How do you cover a greasy surface without stranding the charges scattered across it? That is the problem posed by this largely helical site on a DUF2059 domain-containing protein from Lentisphaera. Our starting point is a 71-residue minibinder with two helices joined by a loop.

Target: MKRLLSLLLFFSVFFTLNAADSYTSTLAEFLEASGVTSTHKKLANDLATKFGVSTTDSKYTKVLGEQISKLNSDLTPIYKQYVTENDLKSMIKFFKSPVGKGFVDAQPEILEKSVGVISEWKSGLKDTLLKSGGDALKKSLPGFSF

Starting binder: PDPRIIIILAAFFVDQLLVYEVYHEIADEVDGDGGDGPDVYDLIELLFERIAKTTEPHLKLLKKVIRRADD

The two are predicted to dock like this:
Amino acid sequence: MKRLLSLLLFFSVFFTLNAADSYTSTLAEFLEASGVTSTHKKLANDLATKFGVSTTDSKYTKVLGEQISKLNSDLTPIYKQYVTENDLKSMIKFFKSPVGKGFVDAQPEILEKSVGVISEWKSGLKDTLLKSGGDALKKSLPGFSF
Amino acid sequence: PDPRIIIILAAFFVDQLLVYEVYHEIADEVDGDGGDGPDVYDLIELLFERIAKTTEPHLKLLKKVIRRADD
Repeated sequence: MKRLLSLLLFFSVFFTLNAADSYTSTLAEFLEASGVTSTHKKLANDLATKFGVSTTDSKYTKVLGEQISKLNSDLTPIYKQYVTENDLKSMIKFFKSPVGKGFVDAQPEILEKSVGVISEWKSGLKDTLLKSGGDALKKSLPGFSF
Repeated sequence: PDPRIIIILAAFFVDQLLVYEVYHEIADEVDGDGGDGPDVYDLIELLFERIAKTTEPHLKLLKKVIRRADD
């Protein structure tokens, strides 16, 4: 009885993992279609280039692939808690539409130019907090840090 | 468009800006190092580790906002 129940639980977990493989595949498709994976690759490539490492080097491309795969694996159980597979499919459909694809194609340049704006805004907020009693504002904005 | 999807897209854009901020924090620390820097492969691992760590707090906040939009 207990061995049969364990085998049934094992097969249920296996079939759940195959259904989760559908979610895992859909999440990976979402991360690719939305430009998230391309952003992570771009930033890793920029770091490698900073150290004189060729982004076509086989050791580097293997490590990058492993890091992307590990991240997607780590994100899957987190995303499952908050985002349904149907939501992911809806977002994939949007990002593959003409408007969504236009946004994805423009996203690296928008993000790169926006970093300077974010840095200036964050620096100005820090100065405001220092002049205005920053402890009170930190209390009002939990999770925000300098 | 569905307000849920708009909210998710807005949160997604903020998350991508935070990922760029993480990159620049790592890159700025390396530029400030006066000697042989850390191994680039350790820095790439650190980058992906920090990206993973920013995701769950962001998704948790998103869930609260989605629940209010459903109300």

Every structure and outcome here is computed, and none is an experimental measurement. Each round edits the template, meaning the best design so far. Residues belong to the binder unless marked as the target's.

## Round 1: D31N + K60R

Would D31N + K60R be predicted to bind better or worse than the template?

Result: Neither; predicted binding is about the same, and the template stays.

On helix 1, D31 trades its salt bridge with target K50 for a hydrogen bond from N31. On helix 2, R60 lies against target Y82 as lysine did. Both edits keep their partners, which may explain the tie.

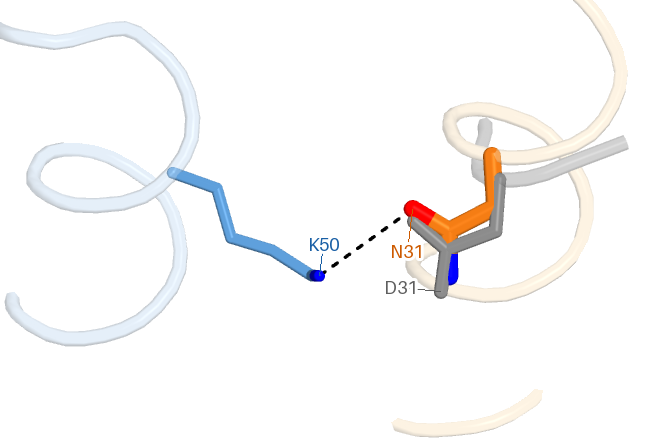
D31N beside target K50, with the old side chain gray, the new one orange and target residues blue. The close-ups each come from a single predicted structure, whose polar contacts are dashed; the discussion ignores those that don't recur across predictions.

## Round 2: P57A + H58N

Can I order P57A + H58N without worrying about losing predicted binding?

Result: Yes, binding is expected to improve. This becomes the template.

Neither helix 2 position touches the target steadily, before or after. Proline lacks the backbone NH that helices use for hydrogen bonding, so removing it may steady the helix, though the edits are not tested separately. Elsewhere, I8, L9 and L47 pick up target D87, M91 and A44, respectively.

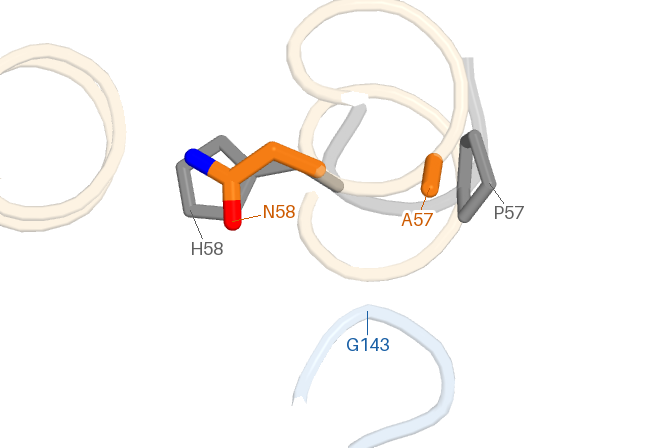
P57A + H58N, shown with target G143.

## Round 3: Y41F + E45K

Imagine the template with only Y41F + E45K. How would its modelled affinity compare?

Result: Predicted affinity is roughly unchanged, so the template stays.

On helix 2, F41 keeps tyrosine's contacts with target K59, Y60 and V63, suggesting that the hydroxyl is dispensable. K45 rests against target Q67, which glutamate only grazed, with no evident benefit.

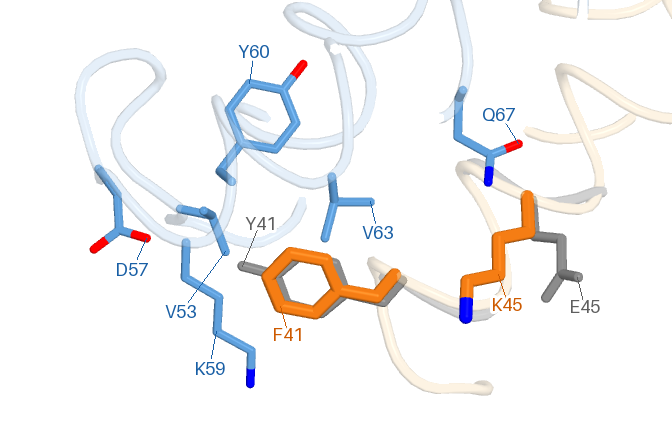
Y41F + E45K near target K59, Y60, V63 and Q67.

## Round 4: I8S + V19H + Y23D + I44Y

Would this variant be predicted to bind better or worse than the template?

Result: Far worse, by prediction. The edits are dropped.

The variant cannot be placed confidently on the target, so only the old contacts can guide us. I8 touched target D87 and M91, V19 grazed target H40 and L43, Y23 covered target L43, D46 and L47, and I44 met target L47 and Y60. Serine gives up greasy surface, aspartate may repel target D46, and tyrosine may crowd position 44. No single cause stands out.

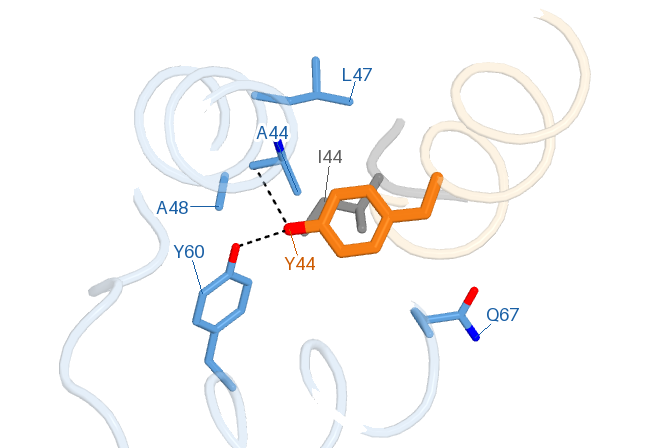
I44Y among target A44, L47, A48, Y60 and Q67.

## Round 5: A27Q + L47V + F48Q + L59V

Is this set safe to order, as far as predicted binding goes?

Result: No, binding is expected to drop sharply. The template stands.

Again, no reliable bound structure emerges. In the template, F48 nestles among target H40, A44, L64, Q67, I68 and L71, a largely nonpolar pocket that plausibly suits glutamine poorly. Valine also shortens L47, beside target L43 and A44, and L59, beside target I78, Y79 and Y82. Meanwhile, A27Q adds bulk next to target K50.

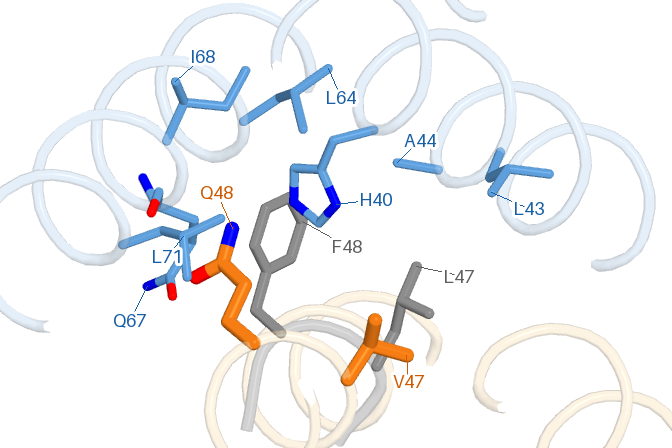
F48Q + L47V with target H40, L43, A44, L64, I68 and L71.

## Round 6: R4H + L9V + V40E + L59P

Suppose only these four edits are made. How would modelled affinity compare?

Result: Predicted affinity is lower, and we keep the template.

H4 loses arginine's salt bridge with target D87. V9 keeps target F94 and F95 but exchanges M91 for F103, and E40 brings a charge against the nonpolar target F51 and V53. P59 retains leucine's partners, although proline could distort helix 2. Any of these might contribute.

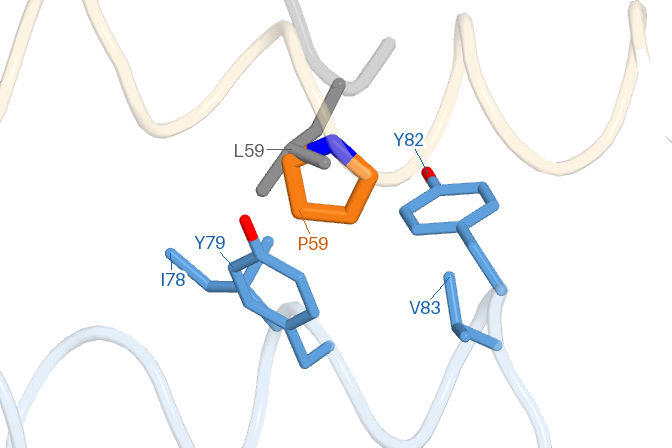
L59P beside target I78, Y79, Y82 and V83.

## Round 7: P38F

Would P38F be predicted to bind better or worse than the template?

Result: Better, according to the prediction. P38F joins the template.

This loop proline only brushed target F51, whereas phenylalanine packs against it. Because the edit stands alone, it earns the credit, probably by burying more aromatic surface. The gain comes despite A27 losing target K50 and T55 losing target Y79.

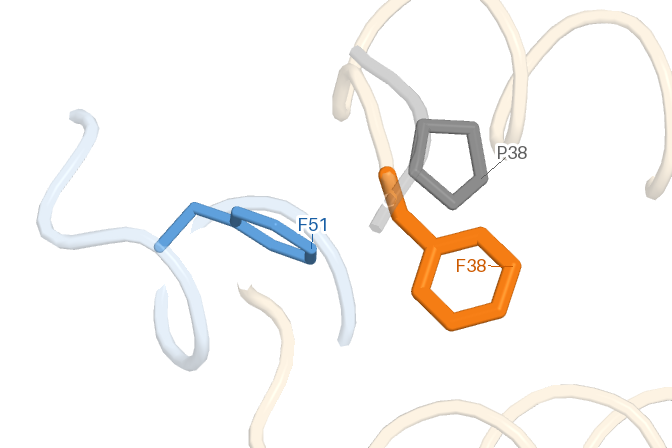
P38F next to target F51.

## Round 8: I5M + V14M + G35K + I66L

Can I order these edits without sacrificing predicted binding?

Result: Yes, binding is expected to improve. All four carry forward.

On helix 1, position 5 moves from target D87 to S90 and M91, a plausible home for flexible, nonpolar methionine. In the loop, G35 hardly reached target F51, but K35 lies against it and hydrogen-bonds to the backbone of target K50. M14 makes no lasting contact, and L66 only skims target Y82. Positions 5 and 35 are the likelier contributors, though neither is isolated.

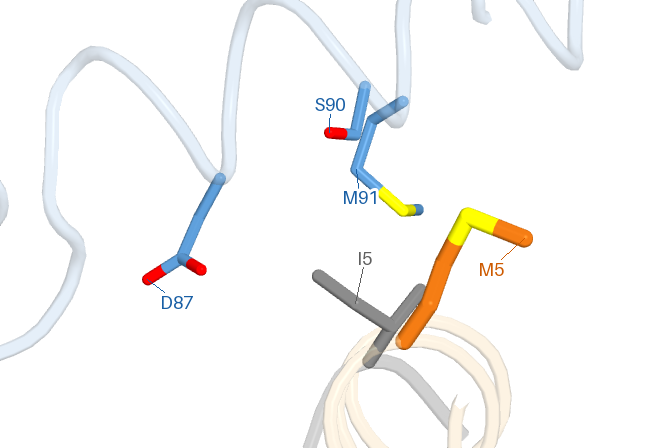
I5M near target D87, S90 and M91.

## Round 9: R4D + F13L + D31N + L47A

Picture the template with these four changes. How would modelled affinity compare?

Result: Predicted affinity is much lower, so none is kept.

D4 forfeits the salt bridge with target D87. F13 covered target F103, I110 and L111, while L13 just grazes F103. A47 loses leucine's hold on target L43, A44 and L47. N31 again hydrogen-bonds to target K50, and its tolerance in round 1 points suspicion at the other three.

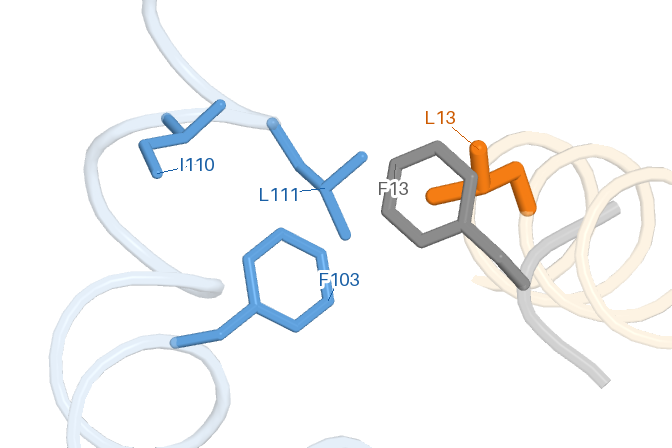
F13L beside target F103, I110 and L111.

## Round 10: Y41A + L61V

Would Y41A + L61V be predicted to bind better or worse than the template?

Result: Worse, in the model. The template is unchanged.

A41 keeps target V63 but no longer reaches K59 or Y60. Position 61 has no stable target contact either way, so the missing ring is the likelier cause, consistent with phenylalanine being tolerated in round 3.

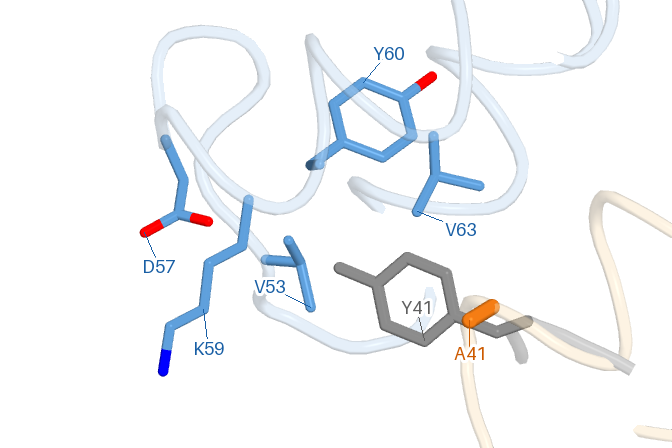
Y41A near target K59, Y60 and V63.

## Round 11: M5W + D31Q + V40I + Y41H

Can I order this combination and expect binding to hold up?

Result: No, binding is predicted to drop. The edits are set aside.

W5 adds target F94, and I40 reaches beyond target F51 to L47, A48 and V53. However, Q31 lets go of target K50, and the smaller, more polar H41 loses target Y60. Those losses may outweigh the extra packing.

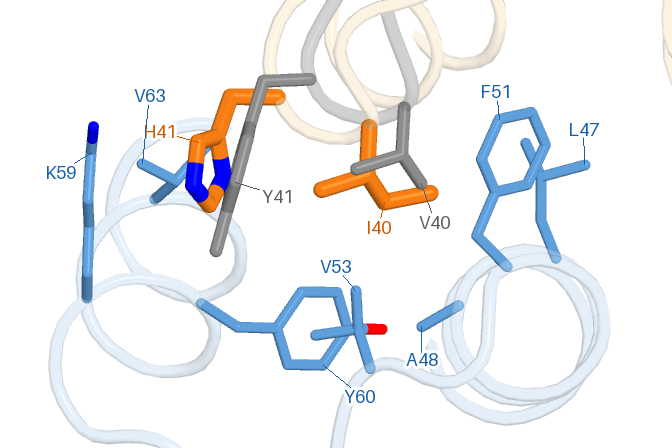
Y41H + V40I with target L47, A48, F51, V53, K59, Y60 and V63.

## Round 12: K64E

Imagine that K64E is the only difference. How would modelled affinity compare?

Result: Predicted affinity is comparable, and the template stays.

Neither side chain at this helix 2 position engages the target steadily, which probably explains why reversing the charge matters little. A hydrogen bond from E21 to target S119 disappears without apparent cost.

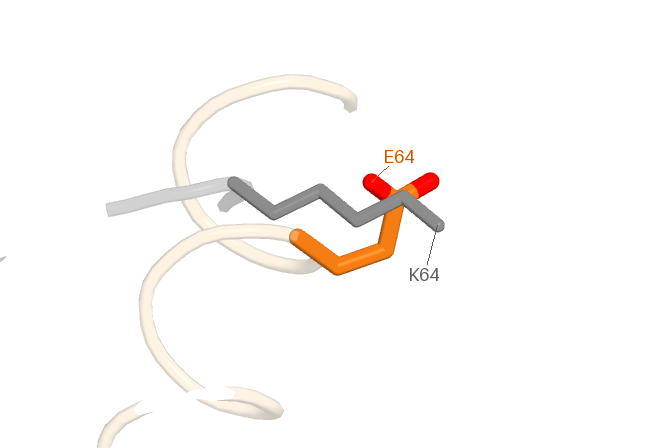
K64E, with no target residue close enough to draw.

## Round 13: F12A + V19A + Y23Q + E56K

Would this variant be predicted to bind better or worse than the template?

Result: The prediction is better. It becomes the new template.

Q23 gives up tyrosine's contact with target D46, keeps target L43 and L47, and hydrogen-bonds to the backbone of that L43. A19 still just skims target H40 and L43, and K56 touches target I78 as glutamate did.

Surprisingly, F12A removes a ring that covered target F30, S34, V36 and F95. Smaller side chains may let helix 1 settle differently, since I8, L9 and L17 gain target F30, F103 and V115, respectively. The credit belongs to the set.

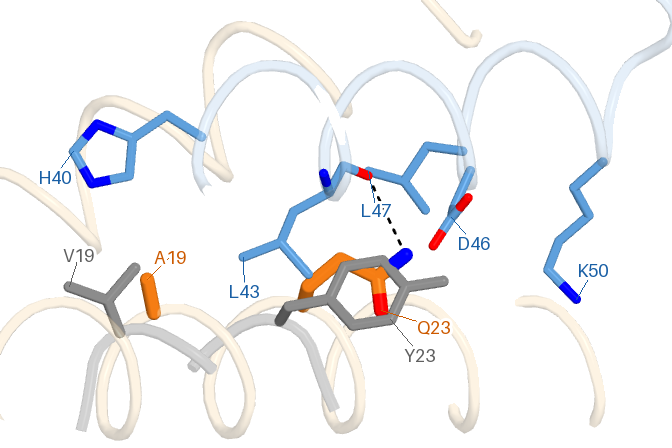
Y23Q + V19A near target H40, L43, D46, L47 and K50.

## Round 14: D15A + Q23N + A27S + F48Y

Can I order these four without risking predicted binding?

Result: No, a large drop is expected. We keep the template.

The shorter N23 loses the backbone hydrogen bond and its contact with target L47. Y48 keeps phenylalanine's neighbours but brings a hydroxyl into a mostly greasy pocket, which may be costly. A15 loses a glancing contact with target Y79, while S27, like alanine, only brushes target L47 and K50.

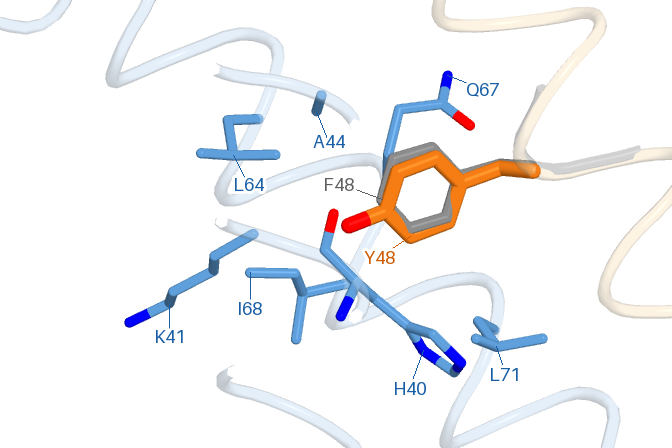
F48Y among target H40, L64, Q67, I68 and L71.

## Round 15: D15G + L17K + A19S + V30E

Suppose the template carries these helix 1 edits. How would modelled affinity compare?

Result: Predicted affinity is far lower, and the edits are discarded.

L17 spanned target L111, S114, V115 and I118, but K17 keeps only L111. E30 stays against target F51 and loses valine's contact with target K50. Both put charge on nonpolar surface, a likely penalty. G15 loses its light touch on target Y79 and may loosen the helix, while S19's contacts resemble alanine's.

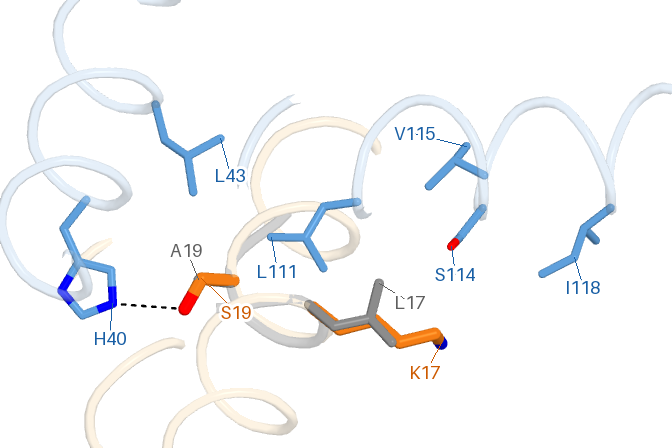
L17K + A19S with target H40, L43, L111, S114, V115 and I118.

## Round 16: F13M + L47K

Would F13M + L47K be predicted to bind better or worse than the template?

Result: Worse, as modelled. The template stays.

M13 keeps target Q107 and L111 but swaps I110 for F103. K47 retains target L43 while losing target A44 and L47. Lysine seems ill suited to that greasy patch, though the lost ring at 13 could also matter.

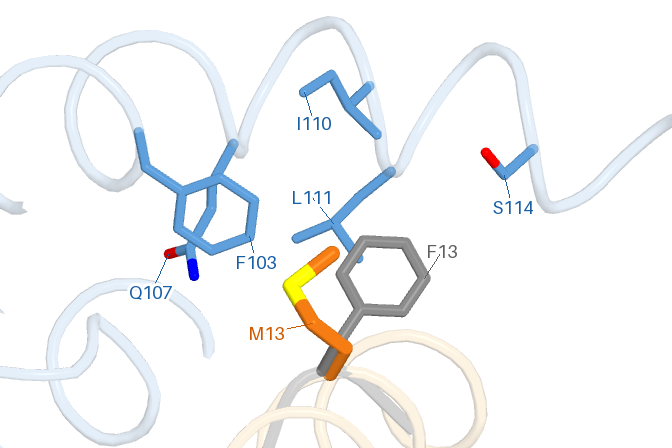
F13M beside target F103, Q107, I110, L111 and S114.

## Round 17: A12D + Y41F + L47N + L59I

Can I order this variant without losing predicted binding?

Result: No, binding is expected to fall steeply. The edits are not kept.

N47 loses all of leucine's steady contacts. D12, where alanine made only light contact, hydrogen-bonds to target Y79 but presses a charge against target V36. F41 and I59 keep their partners. The two polar replacements are the leading suspects, especially as Y41F was tolerated earlier.

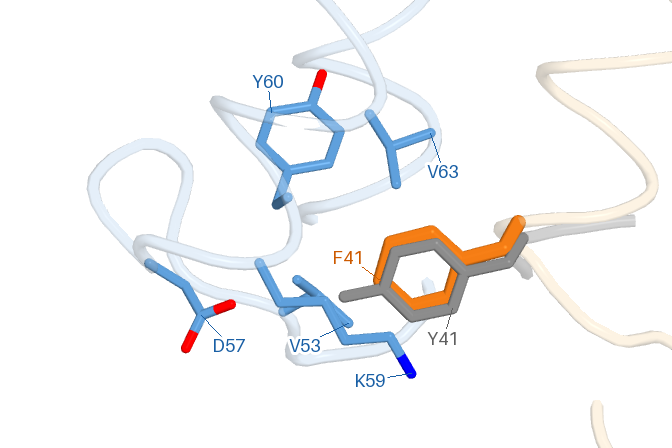
Y41F near target K59, Y60 and V63.

## What this target wants

The best design comes from round 13 and carries the edits of rounds 2, 7, 8 and 13. It is predicted to bind far better than the start, with a confidently modelled interface.

Final binder: PDPRMIIILAAAFMDQLLAYEVQHEIADEVDGDGKDGFDVYDLIELLFERIAKTTKANLKLLKKVLRRADD

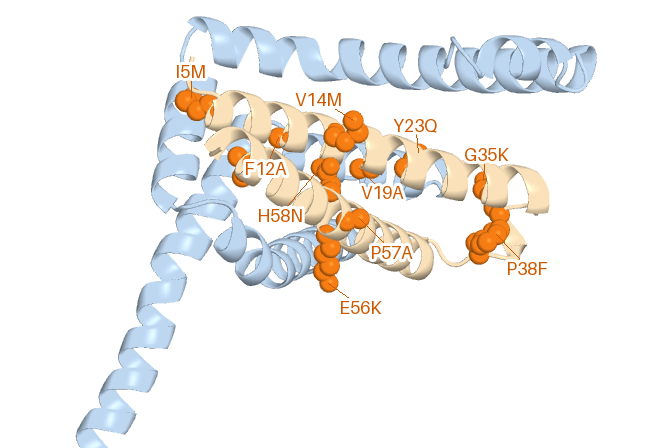
The final complex, with the target pale blue, the binder pale orange and side chains that differ from the start as orange spheres.

The predictions favor a long nonpolar face. On helix 1, M5, I8 and L9 cover the region around target M91 and F94, while F13, L17 and Y20 surround target L111. Helix 2 supplies tyrosine or phenylalanine at 41, leucines at 47 and 59, and F48 in the pocket by target L64, I68 and L71. The clearest single gain is the loop's F38 against target F51.

They also favor well-placed polar groups: R4 paired with target D87, aspartate or asparagine at 31 for target K50, and Q23 and K35 reaching the target backbone. Bigger is not always better, since the best design has alanines at 12 and 19.

The modelled losses argue against shrinking 13, 41 or 47, putting charge at 17 or 30, and adding polarity at 47 or 48. Those edits all came in combinations, so each warning is an inference about its share of the loss.